The surface this binder covers lies on a helix-turn-helix domain-containing protein from Lacticaseibacillus. It combines helices and loops from near both ends of the target sequence, mixing nonpolar side chains with polar and charged ones. The binder is a nanobody of 126 residues.

Target sequence: MAKTIANRDMVIALRRKRGEENTSMNELAKQTGVSVWTLRAILQSTGEKPTRPSTIAKLNKWLYQRV

Starting nanobody: QVQLVESGGGLVQAGGSLRLSCAVSGRSVSRLNIGWFRQAPGKEREFVAGIYGRDGSTYVADSAKGRFTISRDNAKNSVYLQMDSLKPEDTALYYCAALLYISSFRDAVAELFTYWGQGTQVTVSS

Co-folded model of the target and the binder:
């Protein structure tokens, strides 16, 4: 199974847009459909975080409307 | 909203060539990662080739290496798949797909991609 990565650019974009919209961790989980635990791991990473393709797709969808 | 529209499909003889186009609206192609997938009847979608938005570098899957080339035209906001030395097994519905962030096209699977075109049919006869 190929592993995909939440890369540094994605992590930076998520942090920036969450901060700009003042979105809580719980609200981000609702908006993206990604668990709080997974989001915390991604947002605290320095990039290169192994992440399921479906999670990457959900985060890209959330970001598209914002970047 | 990002929209993708494929064109250029058709019927071609084995050994022939086709050029597929993906017209993109809603965002510059230089700010998207864009790939081509194909799906033959009864099979899963298969990654064919991708082009990175950031630097325009490309990646072509092993099945198409040496025969297919992906490129883009920023002025026309379009991505192209040049398909040479076509074989009957290349017969498929070809999709253009896009996403904002990808680590590598080497690991590209359809589940990663957020936006999809409707597809353009390529049929290669012997």
């Amino acid at each position: 199974m190929a592993k995909t990565i939440a890369n540094r650019d994605m992590v930076i974009a998520l942090r920036r847009k969450r901060g700009e919209e003042n979105t809580s961790m719980n609200e981000l989980a609702k908006q993206t459909g990604v668990s709080v635990w997974t989001l915390r791991a991604i947002l605290q990473s320095t990039g290169e975080k192994p992440t399921r393709p479906s999670t990457i797709a959900k985060l890209n969808k959330w970001l598209y409307q914002r970047v | 909203q990002v929209q993708l529209v494929e064109s250029g499909g058709g019927l071609v003889q084995a050994g022939g060539s086709l050029r597929l186009s993906c017209a993109v609206s809603g965002r510059s192609v230089s700010r998207l990662n864009i790939g081509w997938f194909r799906q033959a009847p009864g099979k899963e979608r298969e990654f064919v080739a991708g082009i990175y938005g950031r630097d325009g570098s490309t990646y072509v899957a092993d099945s198409a290496k040496g025969r297919f080339t992906i490129s883009r035209d920023n002025a026309k906001n379009s991505v192209y798949l040049q398909m040479d030395s076509l074989k009957p097994e290349d017969t498929a519905l070809y999709y253009c797909a896009a996403l904002l962030y990808i680590s590598s096209f080497r690991d590209a699977v359809a589940e990663l991609f957020t936006y999809w075109g409707q597809g353009t049919q390529v049929t290669v006869s012997s």

All structures and binding outcomes here are computed predictions, not laboratory measurements. Numbering runs sequentially along each chain, without an antibody scheme, and residues belong to the binder unless labelled as the target's. Each mutant is made from the best design so far.

## Mutant 1: Y101H

Hypothetically, would Y101H make this nanobody worse at binding the target or better?

Result: Far worse, by prediction. Tyr101, in the CDR3 loop, lies against target Asp9, Met10, Ala13, Asn60 and Leu63, with a backbone hydrogen bond to that asparagine. The mutant cannot be placed reliably, perhaps because histidine's smaller, more polar ring covers this patch poorly.

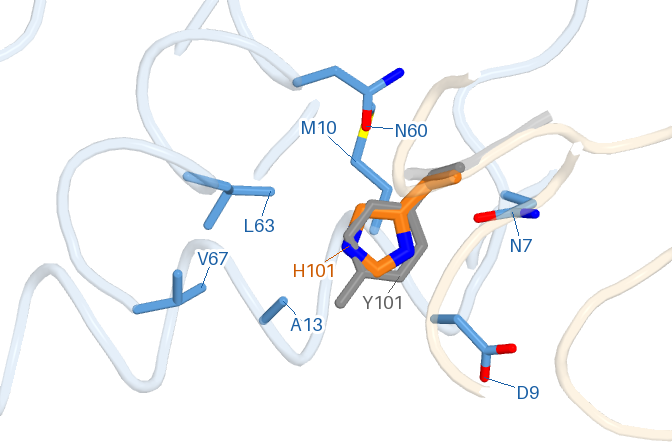
Y101H, with the old side chain gray, the new one orange, and target residues including Met10 and Leu63 blue. Throughout, dashed lines are the polar contacts of just the one model drawn; some don't hold up in repeat predictions, and the text doesn't count them.

## Mutant 2: G26P

Does G26P outperform the best design so far?

Result: No, predicted binding is on par, and glycine stays. Both residues only graze target Tyr64 from CDR1, so proline's rigidity apparently offers little.

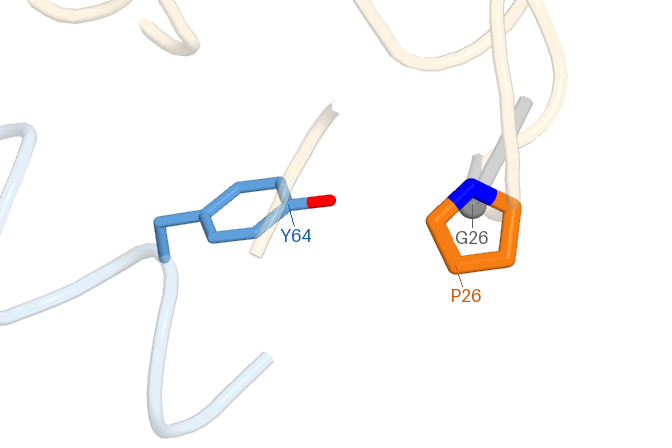
G26P beside target Tyr64.

## Mutant 3: R27Y and L100M

What do R27Y and L100M do to target engagement?

Result: Engagement is predicted to weaken. Arg27 in CDR1 rests on target Tyr64 and Val67, hydrogen bonding to the latter's backbone. Leu100 in CDR3 meets target Leu63 and Tyr64 and makes a backbone hydrogen bond to target Asn60. The mutant's placement is uncertain, and neither substitution can be singled out.

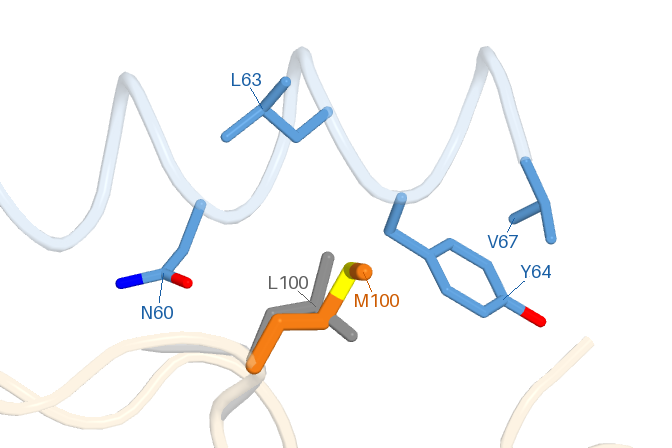
L100M among target Asn60, Leu63, Tyr64 and Val67.

## Mutant 4: R31D and Y101R

Should we expect R31D with Y101R to improve the binder?

Result: No, expect a large decline. Arg31 in CDR1 only brushes target Val67, whereas Tyr101 has broad contacts. That makes Y101R the likelier cause, although no dependable complex emerges to explain the loss.

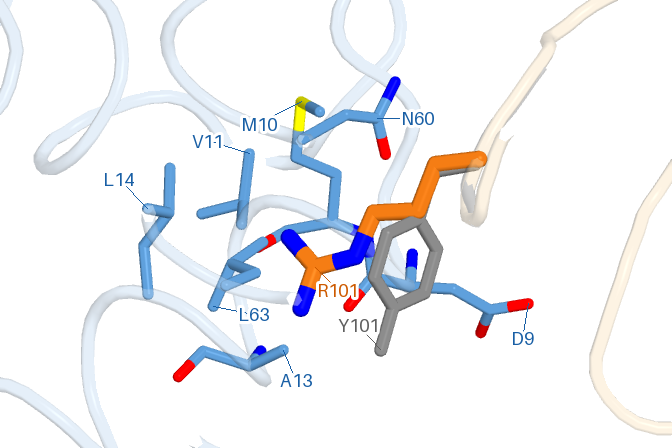
Y101R overlaid on the earlier pose, near target Asp9, Met10 and Leu63.

## Mutant 5: V109S and L112F

Do V109S and L112F strengthen or weaken the grip?

Result: They greatly weaken the predicted grip, leaving the binding position unresolved. In CDR3, Val109 sits on target Pro53, and Leu112 on target Thr4, Pro53 and Ile56. Serine may give up nonpolar contact, phenylalanine may crowd the site, or both.

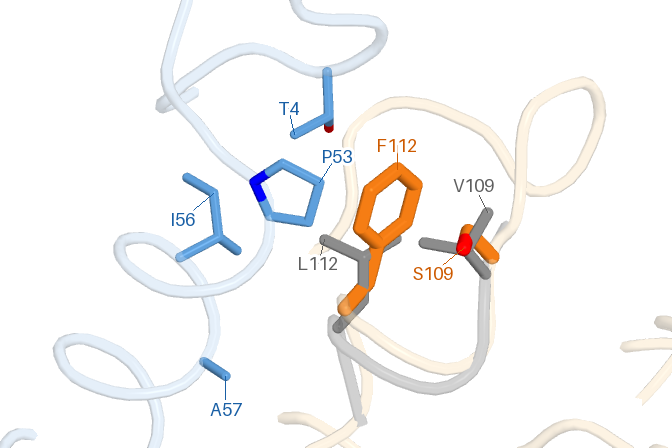
V109S and L112F near target Thr4, Pro53 and Ile56.

## Mutant 6: Y101R

Would Y101R alone leave the nanobody worse at binding its target, or better?

Result: Far worse in the model, with no reliable placement, so this substitution is damaging even without R31D. Despite the nearby negative charge of target Asp9, arginine seems a poor replacement for a ring lying on target Met10, Ala13 and Leu63.

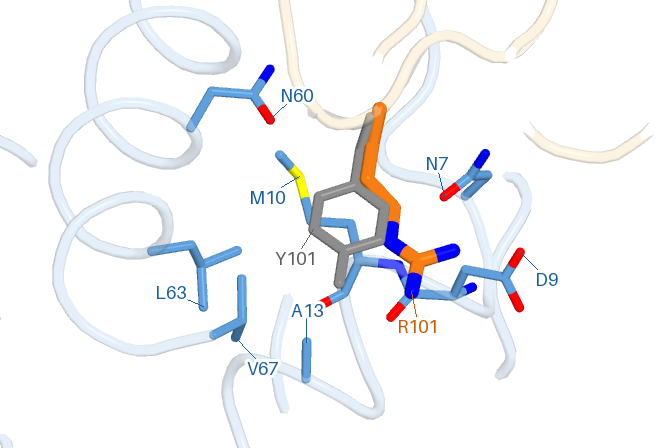
Y101R overlaid on the earlier pose, near target Asp9, Ala13 and Leu63.

## Mutant 7: L112E

Does L112E outperform the best design so far?

Result: No, it is predicted to fall far short, and its contacts are uncertain. Glutamate would bring a charge to where leucine meets target Pro53 and Ile56, nonpolar partners that probably cannot repay the cost of stripping away its water.

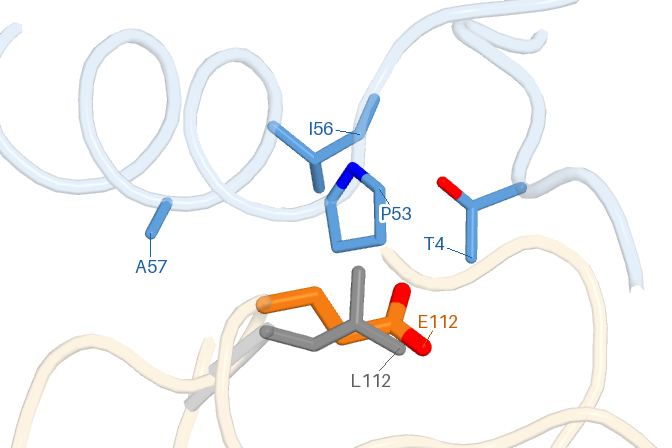
L112E near target Thr4, Pro53 and Ile56.

## Mutant 8: I102L

What does I102L do to target engagement?

Result: Predicted engagement hardly changes, and isoleucine stays. This CDR3 position keeps its backbone hydrogen bond to target Asn7, which plausibly explains the tolerance. Elsewhere, Arg27 loses its packing against target Val67.

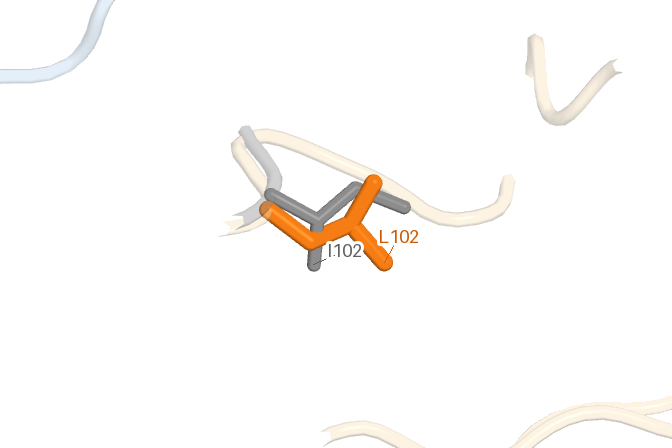
I102L, with no target residue close enough to draw.

## Mutant 9: L99D and L112Y

Should we expect L99D with L112Y to improve the binder?

Result: No, expect a steep decline. Leu99 in CDR3 only skims target Asn60, while Leu112 nestles against target Pro53 and Ile56. The model cannot settle on a complex, and either the new charge or the larger ring could be responsible.

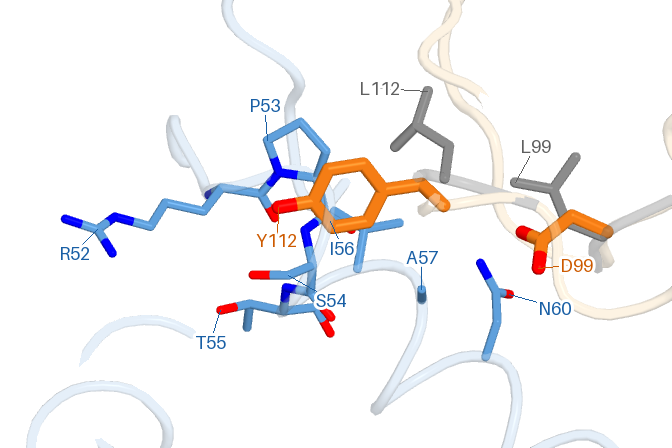
L99D and L112Y overlaid on the earlier pose, near target Pro53, Ile56 and Asn60.

## Mutant 10: S103Y

Does S103Y strengthen or weaken the grip?

Result: It strengthens the predicted grip and is carried forward. Both serine and tyrosine at this CDR3 position contact target Ile5, but the ring may cover that nonpolar side chain better. The gain comes even though Tyr101 stops packing against target Asn60 and Leu112 against target Thr4.

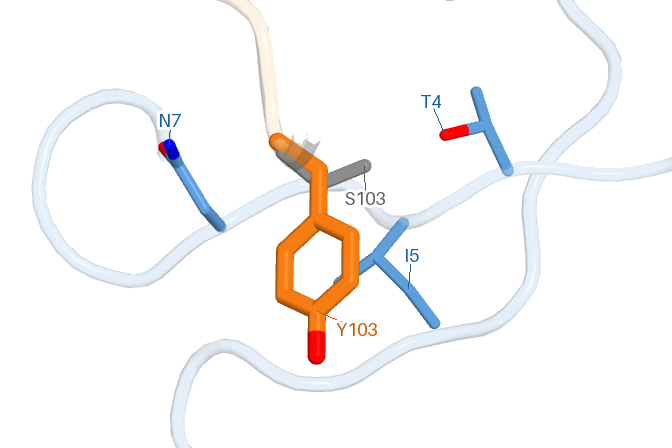
S103Y beside target Thr4, Ile5 and Asn7.

## Mutant 11: R27Y and T114S

Hypothetically, would R27Y with T114S give a worse binder for this target or a better one?

Result: Worse, by prediction. Tyr27 keeps the hydrogen bond to the backbone of target Val67 but loses arginine's packing against target Tyr64 and Val67. In CDR3, Ser114 trades threonine's contact with target Lys61 for a hydrogen bond to the backbone of target Ala57, while Leu99 settles against target Asn60. The lost packing may outweigh these gains.

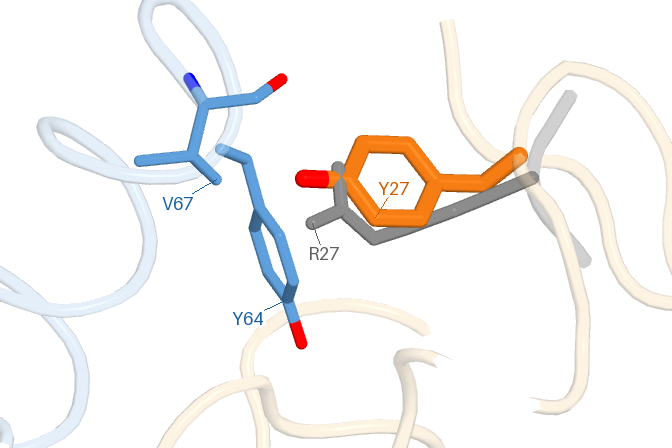
R27Y beside target Tyr64 and Val67.

## Mutant 12: L99H

Does L99H outperform the best design so far?

Result: No, predicted binding is far poorer, with no trustworthy placement. The slight contact between Leu99 and target Asn60 does not explain this. Leucine may instead support the shape of CDR3.

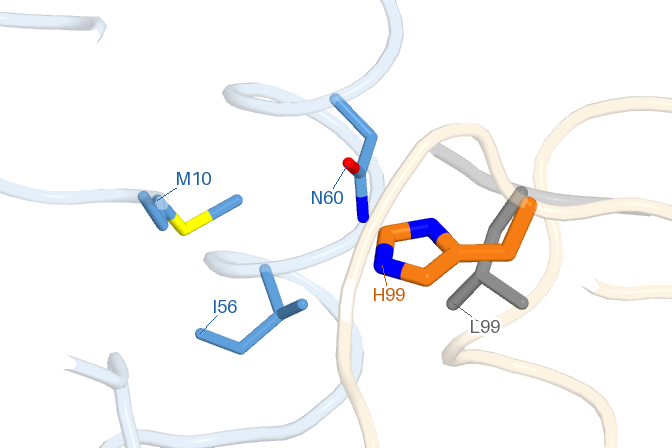
L99H overlaid on the earlier pose, near target Met10, Ile56 and Asn60.

## Mutant 13: L99M and Y115H

What do L99M and Y115H do to target engagement?

Result: Weaker engagement is expected. Position 99 shifts its glancing contact from target Asn60 to target Tyr64, and His115 in CDR3 leans on that tyrosine as Tyr115 does. These small differences leave the decline unexplained.

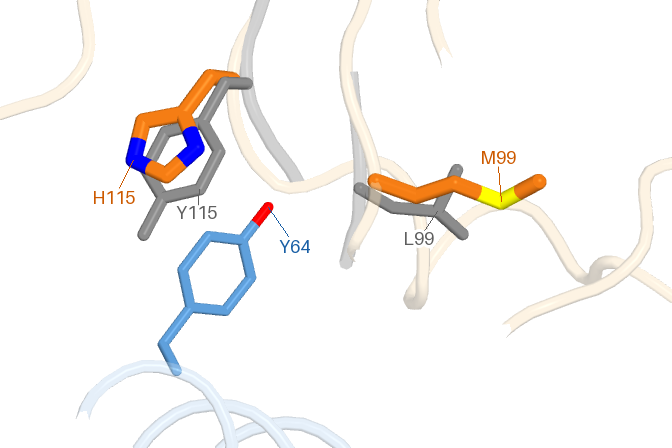
L99M and Y115H near target Tyr64, with the old binder overlaid on the new pose.

## Mutant 14: V109Y

Should we expect V109Y to improve the binder?

Result: No, expect a large decline. Compact valine fits against target Pro53, whereas the tyrosine mutant has no convincing bound arrangement. There may be too little room for a ring.

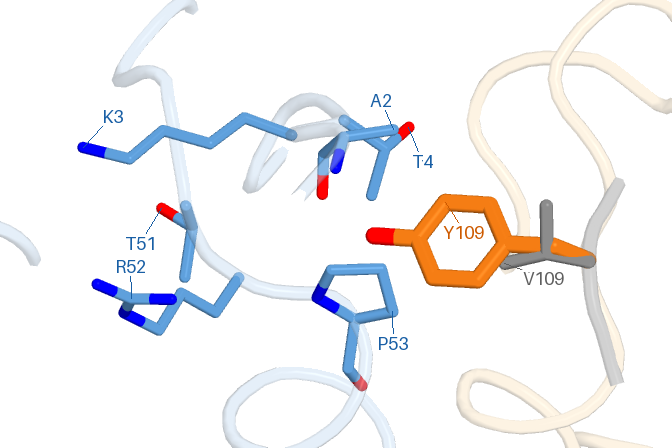
V109Y overlaid on the earlier pose, near target Thr4, Arg52 and Pro53.

## Mutant 15: Y101F and Y103D

Do Y101F and Y103D strengthen or weaken the grip?

Result: They weaken the modelled grip, although the contacts do not show why. Phe101 keeps tyrosine's partners and adds packing against target Asn60, Asp103 still meets target Ile5, and Leu112 regains target Thr4. A charge beside that isoleucine could be costly, as could losing the hydroxyl at position 101.

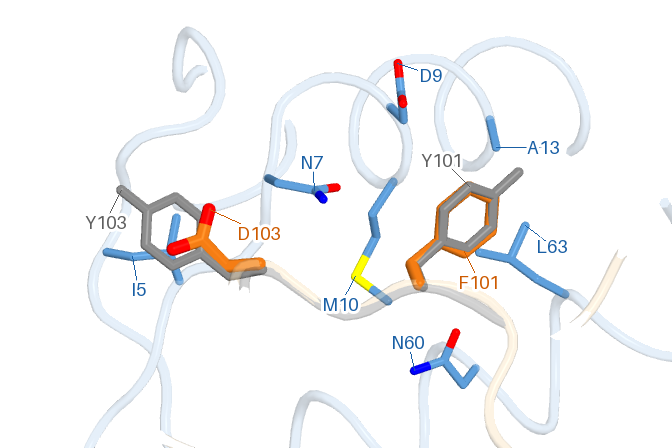
Y101F and Y103D near target Ile5, Met10 and Asn60.

## Mutant 16: Y103H and Y115N

Would Y103H with Y115N make this nanobody worse at binding the target or better?

Result: Far better, by prediction, and both are carried forward. His103 keeps a ring against target Ile5, while Asn115 gives up most of the contact with target Tyr64. Leu100 gains target Val67, and Thr114 gains target Ala57. Smaller side chains may let CDR3 seat better, but neither substitution can take the credit alone.

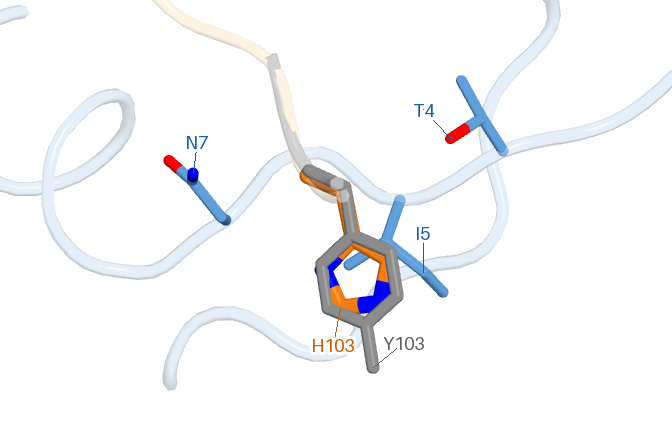
Y103H beside target Thr4, Ile5 and Asn7.

## Mutant 17: L100F

Does L100F outperform the best design so far?

Result: No, it is predicted to bind far less well. Phe100 retains leucine's contacts with target Leu63, Tyr64 and Val67 and even adds a backbone hydrogen bond to target Asn60. The contacts do not account for the loss, though the rigid ring may fit awkwardly.

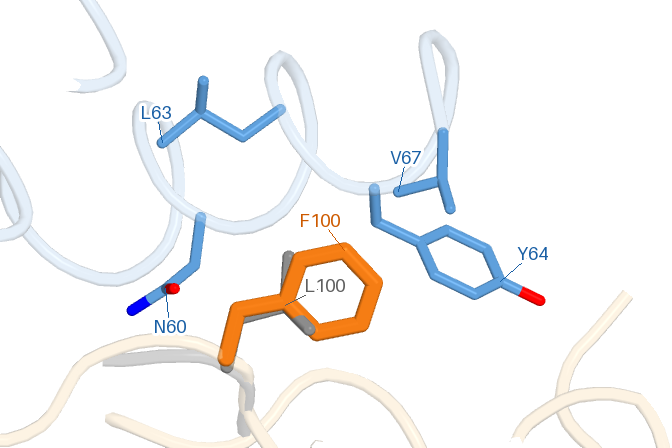
L100F among target Asn60, Leu63, Tyr64 and Val67.

## What the predictions favor

The best design overall is mutant 16, which differs from the start by S103H and Y115N. It is predicted to bind far better than the start, with a confidently modelled interface.

Final nanobody: QVQLVESGGGLVQAGGSLRLSCAVSGRSVSRLNIGWFRQAPGKEREFVAGIYGRDGSTYVADSAKGRFTISRDNAKNSVYLQMDSLKPEDTALYYCAALLYIHSFRDAVAELFTNWGQGTQVTVSS

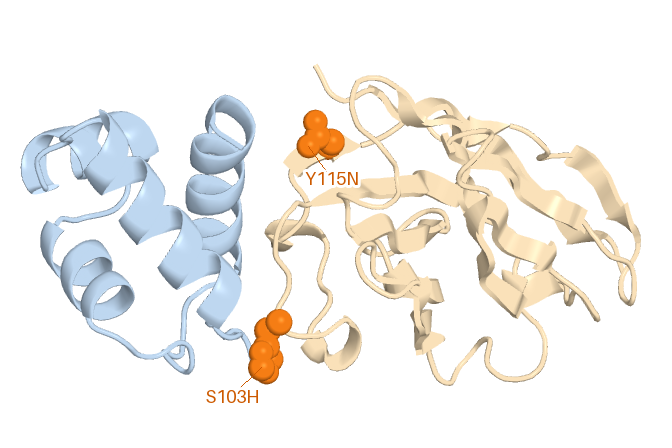
The final complex, with the target pale blue, the binder pale orange, and side chains that differ from the start as orange spheres.

CDR3 carries most of the modelled interface. The predictions favor tyrosine at 101 against target Asp9, Met10, Ala13 and Leu63, with backbone hydrogen bonds from positions 101 and 102 to target Asn60 and Asn7, respectively. They favor aliphatic side chains on the nonpolar patches: Leu100 against target Leu63, Tyr64 and Val67, Val109 against target Pro53, and Leu112 against target Pro53 and Ile56. Leu99 is worth keeping despite its slight contact. Arg27 on target Val67 and Thr114 on target Ala57 and Lys61 also stay, though neither is tested alone.

The predicted gains come with a ring at 103 over target Ile5, best of all histidine paired with a small, polar asparagine at 115. The predictions argue against histidine or arginine at 101, histidine at 99, a negative charge at 112, and aromatic bulk at 100 or 109. Rings at 112 also look unfavorable, though that evidence comes only from paired substitutions.